# Refining a nanobody against an acyl carrier protein

The target was an acyl carrier protein from Actinomycetes, possibly one domain of a larger protein: MWDEPFEQLLRKHLSLLEDGDVITAETSLRDFGLDSLGVVELLSSLEQTYGVRFVDDALHLDNFATPGVLWDTLAAMRSPAG

The starting binder was a nanobody (VHH): QVQLQESGGGLVQAGGSLRLSCAASGSSIIFDVMDWDRQAPGKQRELVATIYSEGLALYADSVKGRFTISRDNAKNTVYLQMNSLKPEDTAVYYCNALLRYPDGGTAAYWGQGTQVTVSS

Predicted starting complex, target first:
């Protein structure tokens, strides 16, 4: 699954998420309030928090559909050499 | 007072190209995000492309490699270049613009839409 900083960033940007709601890998981020401005803000926050830059294939809106897909996208950019 | 006006829609054969424009009037504010959405008859509205004020662009997988969003902040205008069009791209295309207030609230503005029809 993902780490705690990722969880906190999701909760910050999901305006329709209520206390006690569980975020799973299949949760629809859009259904919980992630609009297009939120996508760009979340993307910027992830770049800052993890020291990555979203480029090319990482810049798909579909990568922001669920936490699972987004985390996999982020993890691929952070892969350790070897 | 902010008004968004789309243009550039029309009828085109599959494989063809169209360029949509959306001009914002009634304000000189540079919006944080400008988007293109589309809605085909009987289907839900779909976010197709979004562009941030500093030029970062994101696309739906269904249009990747075929559509390009751009913006001209001096003209307060966003464009959608649509290449290699398919019948599945037939829809009303809507422009919208989003602005985040300092207190965290969001203003959203929508155009009336422009019809794009791709014939086989």
């Amino acid at each position: 699954m993902w780490d705690e900083p990722f969880e906190q960033l999701l909760r910050k940007h999901l305006s329709l998420l209520e206390d006690g709601d569980v975020i799973t890998a299949e949760t629809s981020l859009r259904d919980f309030g992630l609009d297009s401005l939120g996508v760009v803000e979340l993307l910027s926050s992830l770049e800052q928090t993890y020291g990555v830059r979203f480029v090319d294939d990482a810049l798909h809106l579909d990568n922001f559909a669920t936490p699972g897909v987004l985390w996999d996208t982020l993890a691929a950019m952070r892969s350790p050499a070897g | 007072q902010v008004q968004l006006q789309e243009s550039g829609g029309g009828l085109v054969q599959a494989g063809g190209s169209l360029r949509l424009s959306c001009a914002a009037s009634g304000s000189s504010i540079i919006f944080d995000v400008m988007d293109w959405d589309r809605q085909a008859p009987g289907k839900q509205r779909e976010l197709v492309a979004t562009i941030y004020s500093e030029g970062l662009a994101l696309y739906a997988d269904s249009v990747k490699g075929r559509f390009t969003i751009s913006r001209d902040n001096a003209k307060n205008t966003v464009y959608l270049q649509m290449n290699s069009l398919k019948p599945e791209d037939t829809a009303v295309y809507y422009c919208n613009a989003l602005l985040r207030y300092p207190d965290g609230g969001t203003a959203a503005y929508w155009g009336q839409g422009t019809q794009v029809t791709v014939s086989s």

The site was mostly helical. On the target, Ser36, Leu37, Val40 and Glu41 lay along one stretch, while Leu43, Leu59, Leu61 and Phe64 formed a hydrophobic patch. The nanobody met the first stretch mainly with its CDR1 and CDR3 loops, and the patch with CDR2 and nearby framework residues. Numbering is sequential along each chain and follows no antibody scheme.

All structures and effects on binding were computed predictions, not measurements. Each candidate was made from the running best, initially the starting nanobody, and compared with it.

## CDR2 and the hydrophobic patch

The first candidate carried Tyr59Arg + Arg100Gln. Binder Tyr59 had shared a backbone hydrogen bond with target Leu61, while binder Arg100 had rested against target Leu37 and formed a salt bridge with target Glu41. The modelled interface deteriorated sharply, and no reliable binding pose emerged. Glutamine lacks the charge for that salt bridge, a plausible cause, although either mutation could have been responsible.

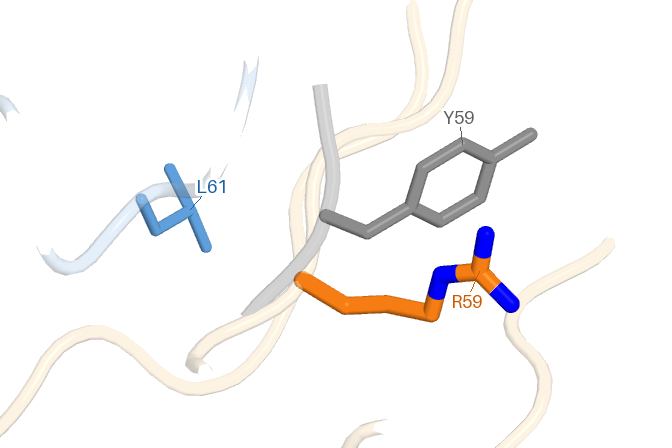
Tyr59Arg beside target Leu61, with the old side chain gray, the new one orange and the target blue. Dashes in these pictures mark polar contacts in a single prediction; the discussion ignores those that don't recur across predictions.

Next came Leu56Asn + Leu58Tyr + Leu98Val. Binder Leu56 and Leu58 had both contacted target Leu43 and Leu59, with Leu58 also reaching target Leu61 and Phe64. Binder Leu98 had met target Ser36 and Leu37. This set was expected to reduce affinity. The new contacts were uncertain, but exchanging leucines for more polar or shorter residues may have weakened hydrophobic packing.

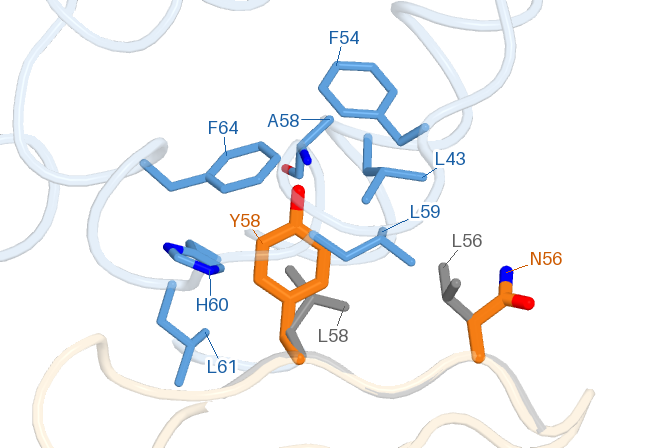
Leu58Tyr + Leu56Asn, laid onto the earlier pose, near target Leu43, Leu59, Leu61 and Phe64.

Leu56Tyr + Ala57Pro + Arg100Val replaced a leucine on the patch, an alanine that grazed target Leu59, and the arginine paired with target Glu41. The modelled interface deteriorated, leaving the nanobody's placement unclear. Valine cannot form a salt bridge and proline restricts the backbone, so both were possible liabilities.

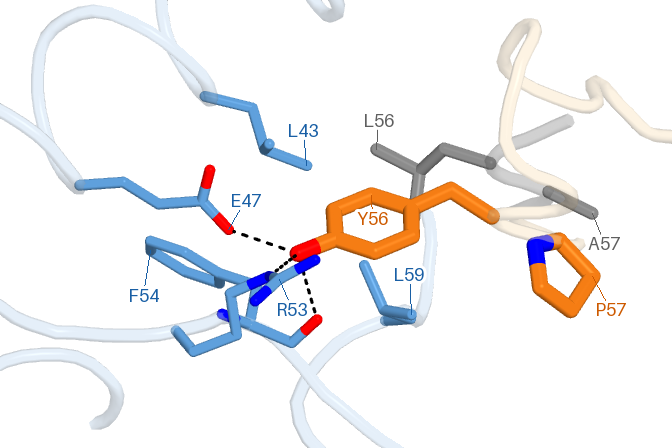
Leu56Tyr + Ala57Pro with target Leu43, Phe54 and Leu59.

In Leu56Tyr + Leu58Tyr + Arg100Lys, both leucines facing target Leu43 and Leu59 became aromatic, and the partner of target Glu41 became lysine. Affinity was expected to fall, and no dependable pose was found. Keeping the positive charge was therefore not enough in this combination; perhaps the tyrosines were too bulky, or lysine could not reproduce arginine's geometry.

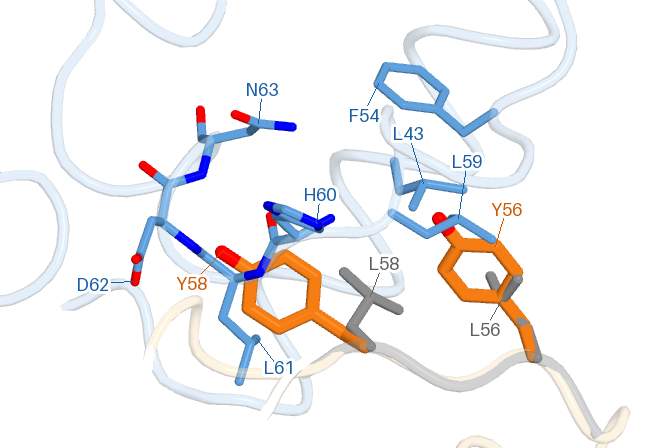
Leu58Tyr + Leu56Tyr, overlaid on the earlier pose, with target Leu43, Leu59 and Leu61.

Ser53Arg + Leu58Met + Tyr101Leu altered the leucine lying against target Leu43, Leu59, Leu61 and Phe64, plus two binder residues with no consistent target contact. The modelled interface improved, and all three mutations passed into the running best. Binder Met58 kept the leucine's partners and added target Val39, while binder Arg53 and Leu101 still made no lasting contact. Methionine's longer, unbranched chain probably reached further into the patch, though it was not tested alone.

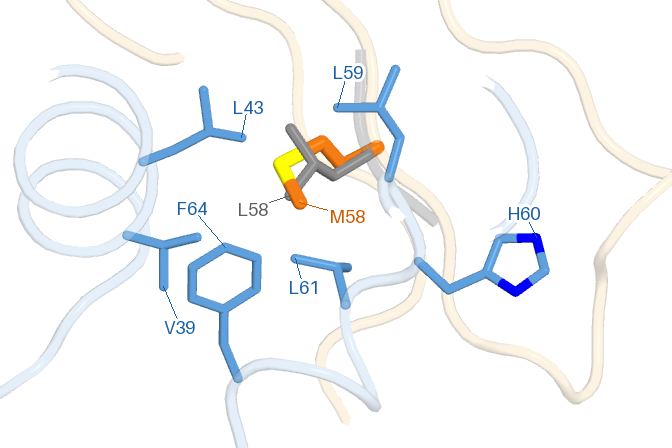
Leu58Met among target Val39, Leu43, Leu59, Leu61 and Phe64.

On this background, Leu56Lys + Leu99Val changed one leucine that contacted target Leu59 and another that only brushed target Leu37. The pair was expected to reduce affinity greatly. No trustworthy pose was available, but placing a charged lysine beside a hydrophobic surface may have been costly.

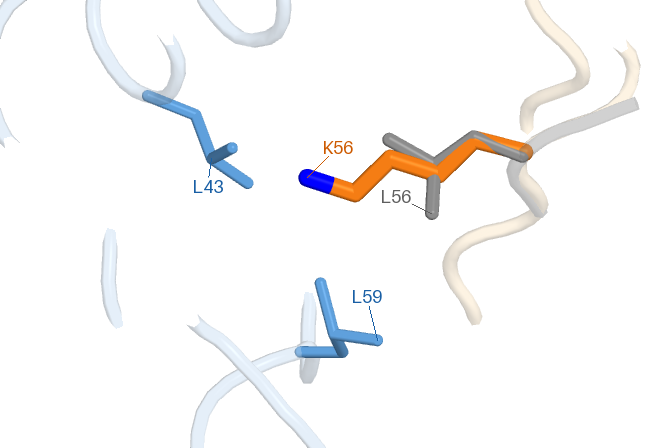
Leu56Lys, superimposed on the earlier pose, beside target Leu43 and Leu59.

Met58Trp + Leu98Trp + Thr106Arg followed. Binder Met58 had occupied the patch, binder Leu98 now lay against target Asp35 and Leu37, and binder Thr106 skimmed that same pair. The modelled interface deteriorated severely and its geometry became uncertain. Large, rigid tryptophans may not have fitted spaces that suited aliphatic chains.

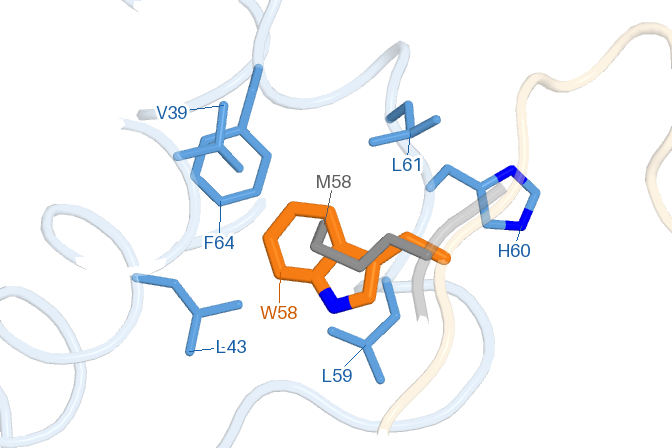
Met58Trp with target Val39, Leu43, Leu59, Leu61 and Phe64.

## Around the target's Ser36 helix

Asp32Thr + Asp35Gln + Arg100Leu involved binder Asp32, which contacted target Leu37, and binder Asp35, which hydrogen-bonded to target Ser36, along with the arginine bridging to target Glu41. A large loss of affinity was predicted, without a credible pose. Leucine could offer a nonpolar surface to target Leu37 but no salt bridge, and the longer glutamine may have disturbed the hydrogen bond.

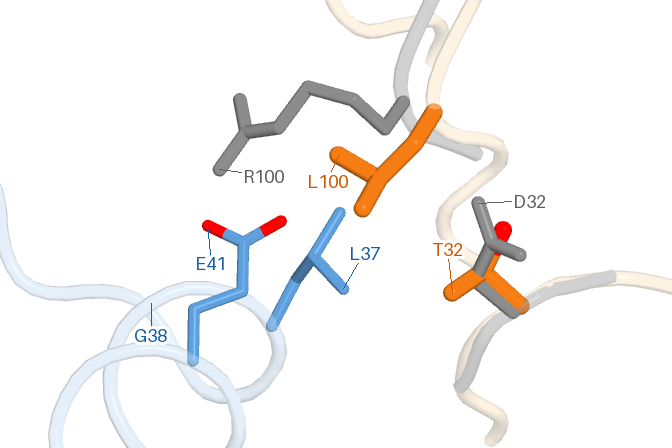
Arg100Leu + Asp32Thr, laid onto the earlier pose, near target Leu37, Gly38 and Glu41.

Tyr52Asn + Glu54Thr + Ala57Thr lay wholly within CDR2. Of the old residues, only Tyr52 had a steady partner, target Val40. The modelled interface improved markedly, and this candidate became the running best. Binder Asn52 now only grazed target Val40, binder Thr57 lightly touched target Leu59, and binder Thr50 lost its packing against target Leu61. These contacts did not explain the gain. Removing a bulky ring, or a negative charge near an acidic target, might have helped, but no single mutation could be credited.

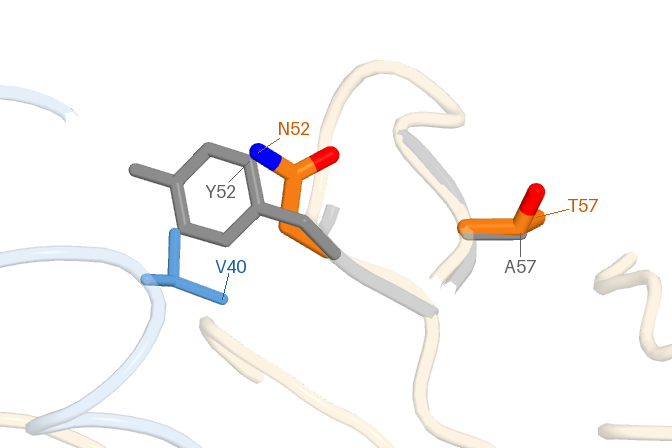
Tyr52Asn + Ala57Thr shown with target Val40.

The next candidate was Asp35Ser + Thr50Gly + Arg100Ile. It replaced the binder's partners for target Ser36 and Glu41, and a threonine in marginal contact with target Ser36 and Leu61. It was expected to reduce affinity substantially and could not be placed with confidence. Serine may have been too short to preserve the hydrogen bond, while isoleucine offered no charge.

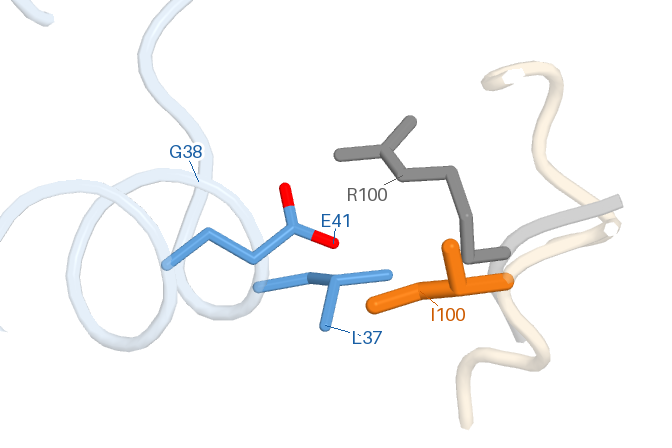
Arg100Ile, overlaid on the earlier pose, with target Leu37, Gly38 and Glu41.

Val33Leu + Thr57Arg enlarged a valine nestled against target Ser36, Leu37 and Val40, and a threonine at the edge of target Leu59. The modelled interface deteriorated strongly. Both new residues kept the same partners, but other contacts vanished: binder Asp32 with target Leu37, binder Leu98 with target Asp35, and the hydrogen bond from binder Lys64 to the backbone of target Asp56. The added bulk may have nudged neighbouring parts of the interface apart.

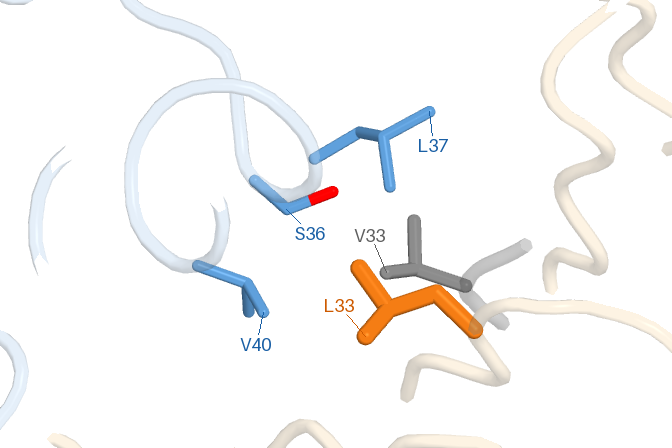
Val33Leu beside target Ser36, Leu37 and Val40.

Asn52Tyr + Leu99Ile + Arg100Leu restored tyrosine where asparagine had grazed target Val40, changed a leucine skimming target Leu37, and replaced the salt-bridging arginine. Predicted affinity dropped steeply, with no clear pose. This was consistent with undoing part of the earlier CDR2 change and removing the charge opposite target Glu41, though their effects could not be separated.

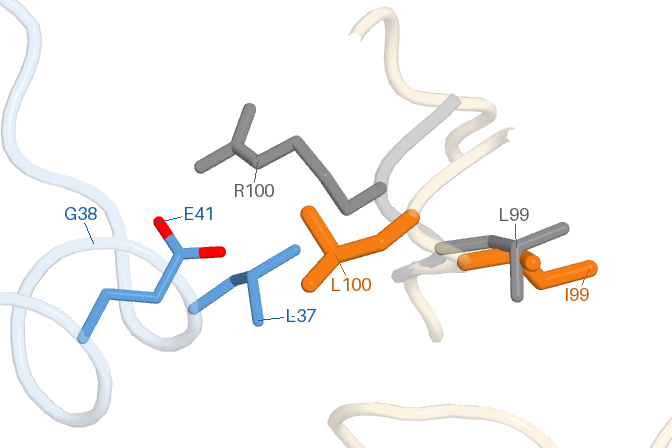
Arg100Leu + Leu99Ile, superimposed on the earlier pose, near target Leu37, Gly38 and Glu41.

With Asp32Arg + Asp35Ser + Met58Pro, the mutations fell on the binder's contacts with target Leu37, target Ser36 and the hydrophobic patch, respectively. The modelled interface deteriorated greatly, and new contacts could not be assigned. Proline lacks both methionine's reach and a backbone NH, so it may have emptied the patch while distorting the binder's strand.

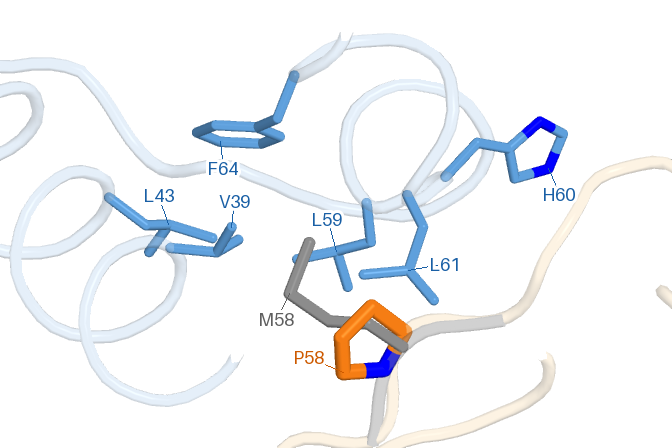
Met58Pro, laid onto the earlier pose, among target Val39, Leu43, Leu59, Leu61 and Phe64.

Val33Tyr + Leu98Phe + Arg100Gln changed residues that all contacted target Leu37, including the partner of target Glu41. The combination was expected to reduce affinity sharply and gave no reliable arrangement. Aromatic rings may have crowded the target's leucine, compounding the loss of the salt bridge.

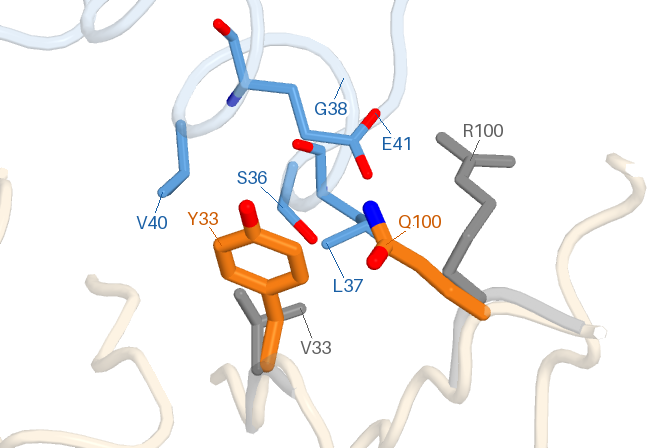
Val33Tyr + Arg100Gln, overlaid on the earlier pose, with target Ser36, Leu37, Val40 and Glu41.

## Target Ser36, Leu61 and their neighbours

Thr50Val + Ala108Ser replaced the threonine that lightly touched target Ser36 and Leu61, and an alanine with no regular target contact. The pair was expected to enhance affinity, and both mutations joined the running best. Binder Val50 settled against target Ser36 and Leu61, and binder Asp35 gained packing against target Ser36. Binder Ser108 had no steady partner. Meanwhile, binder Asp32 loosened from target Leu37, and binder Lys64 lost a hydrogen bond to target His60. Valine resembles threonine in shape but has a methyl in place of the hydroxyl, which probably suited the target's leucine better, although the mutation was not isolated.

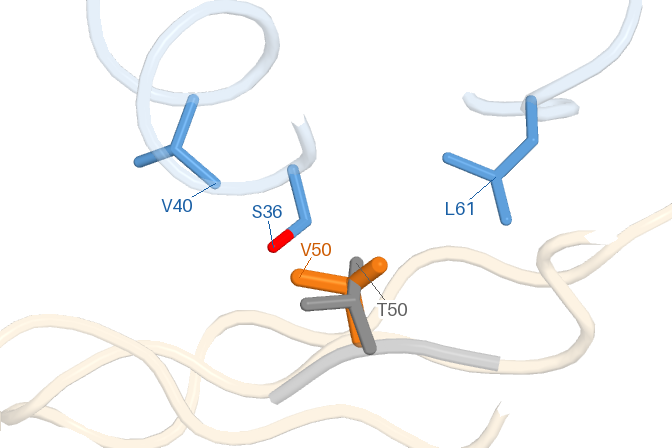
Thr50Val with target Ser36, Val40 and Leu61.

Asp32Phe + Val33Met altered an aspartate now only brushing target Leu37 and the valine against target Ser36, Leu37 and Val40. The modelled interface deteriorated. Binder Phe32 found no stable contact, while binder Met33 kept the valine's partners. Binder Thr106 gained a hydrogen bond to target Asp35, but binder Val50 and Leu98 lost their packing against target Ser36 and Asp35, respectively. As with leucine, a larger residue at binder position 33 seemed to unsettle its neighbours.

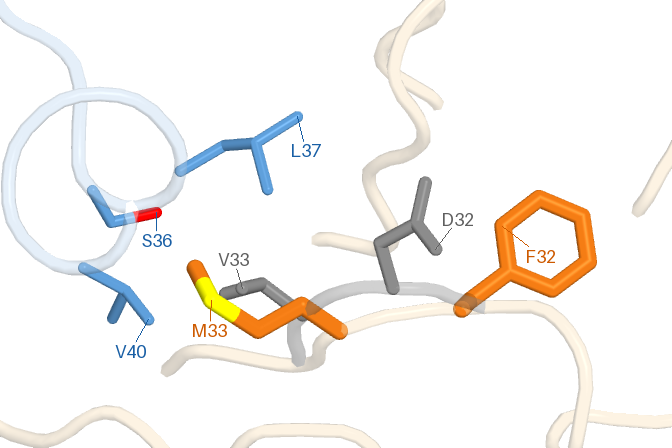
Val33Met + Asp32Phe near target Ser36, Leu37 and Val40.

In Asp35Tyr + Leu99Ile + Arg100Ser, the old residues had supplied the hydrogen bond to target Ser36, a glancing contact with target Leu37 and the salt bridge to target Glu41. Affinity was expected to be much lower, and the pose was unresolved. Tyrosine was plausibly too large beside the target's serine, and the charge pairing was removed as well.

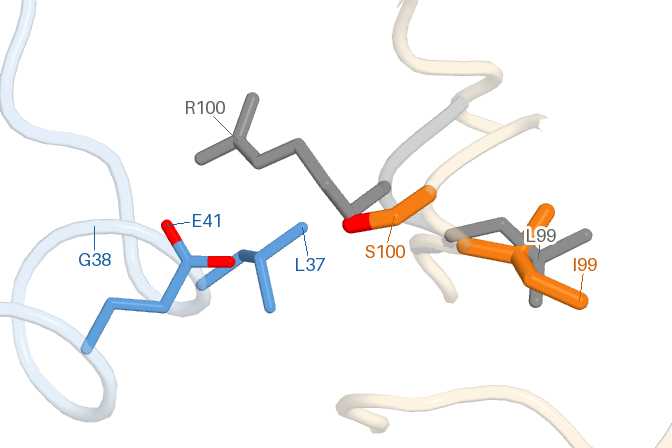
Arg100Ser + Leu99Ile, superimposed on the earlier pose, with target Leu37, Gly38 and Glu41.

Asp35Tyr + Met58Ile changed the binder's hydrogen-bond partner for target Ser36 and the methionine in the patch. The modelled interface deteriorated severely, again without a dependable pose. Retaining binder Arg100 was thus insufficient. The tyrosine's bulk, isoleucine's shorter branched shape, or both may have been to blame.

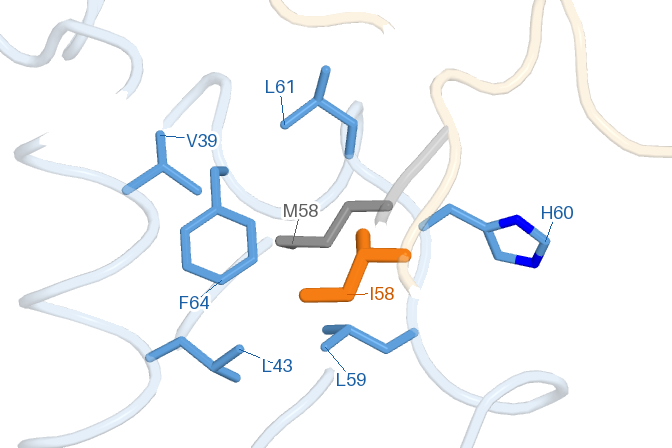
Met58Ile among target Val39, Leu43, Leu59, Leu61 and Phe64.

Val50Gly + Tyr59Val + Leu98Val shortened the valine against target Ser36 and Leu61, the tyrosine whose backbone bonded to target Leu61, and the leucine against target Asp35 and Leu37. These mutations were expected to reduce affinity greatly, and the pose shifted. Binder Gly50 and Val59 only grazed target Ser36 and Leu61, respectively, and binder Val98 kept only target Asp35. Binder Val33 lost target Ser36 and Val40, and binder Met58 lost target Leu43. A new hydrogen bond from binder Asp35 to the backbone of target Ser36 and a salt bridge from binder Asp37 to target Arg30 did not compensate. The smaller side chains probably left too little support for the earlier orientation.

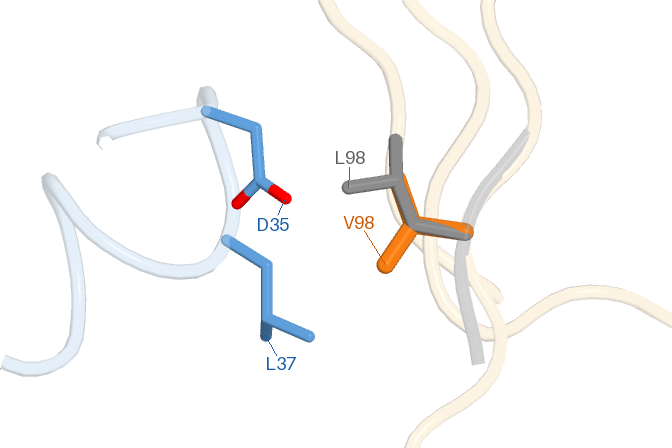
Leu98Val near target Asp35 and Leu37, with the old binder laid onto the new pose.

## The interface as a whole

The best design overall carried Thr50Val + Tyr52Asn + Ser53Arg + Glu54Thr + Ala57Thr + Leu58Met + Tyr101Leu + Ala108Ser. Its interface was predicted with confidence, and the mutations together were expected to enhance affinity greatly over the start.

Its sequence was: QVQLQESGGGLVQAGGSLRLSCAASGSSIIFDVMDWDRQAPGKQRELVAVINRTGLTMYADSVKGRFTISRDNAKNTVYLQMNSLKPEDTAVYYCNALLRLPDGGTASYWGQGTQVTVSS

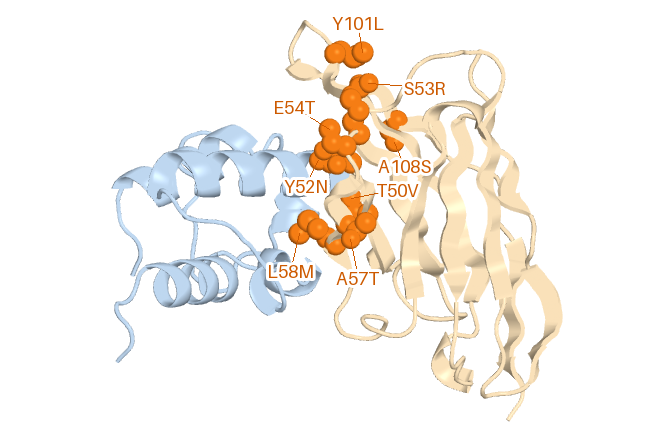
The final complex, with the target pale blue, the binder pale orange and side chains that differ from the start as orange spheres.

At the target's hydrophobic patch, the predictions favored a flexible, nonpolar methionine at binder position 58, with a compact valine at 50 spanning target Ser36 and Leu61. Around target Leu37, they favored moderately sized aliphatic residues, binder Val33 and Leu98. Small, neutral polar residues at binder positions 52, 54 and 57 were favored as a group, for unclear reasons.

Polar contacts framed this packing. Binder Asp35 hydrogen-bonded to target Ser36, binder Arg100 paired with target Glu41, and binder Tyr59 joined target Leu61 backbone to backbone. In the framework, binder Asp61 and Lys64 engaged target His60 and its surroundings, and binder Leu47 met target Ser36 and Leu61, though these three positions were never varied.

Because mutations came in groups, the cautions are inferences. The predictions argued against replacing binder Asp35 or Arg100, enlarging Val33, resizing Leu98, or exchanging Leu56 for a more polar residue. They also disfavored glycine at binder position 50 and an aromatic residue, proline or isoleucine at 58. What they favored was closely fitted aliphatic packing with the polar anchors left intact.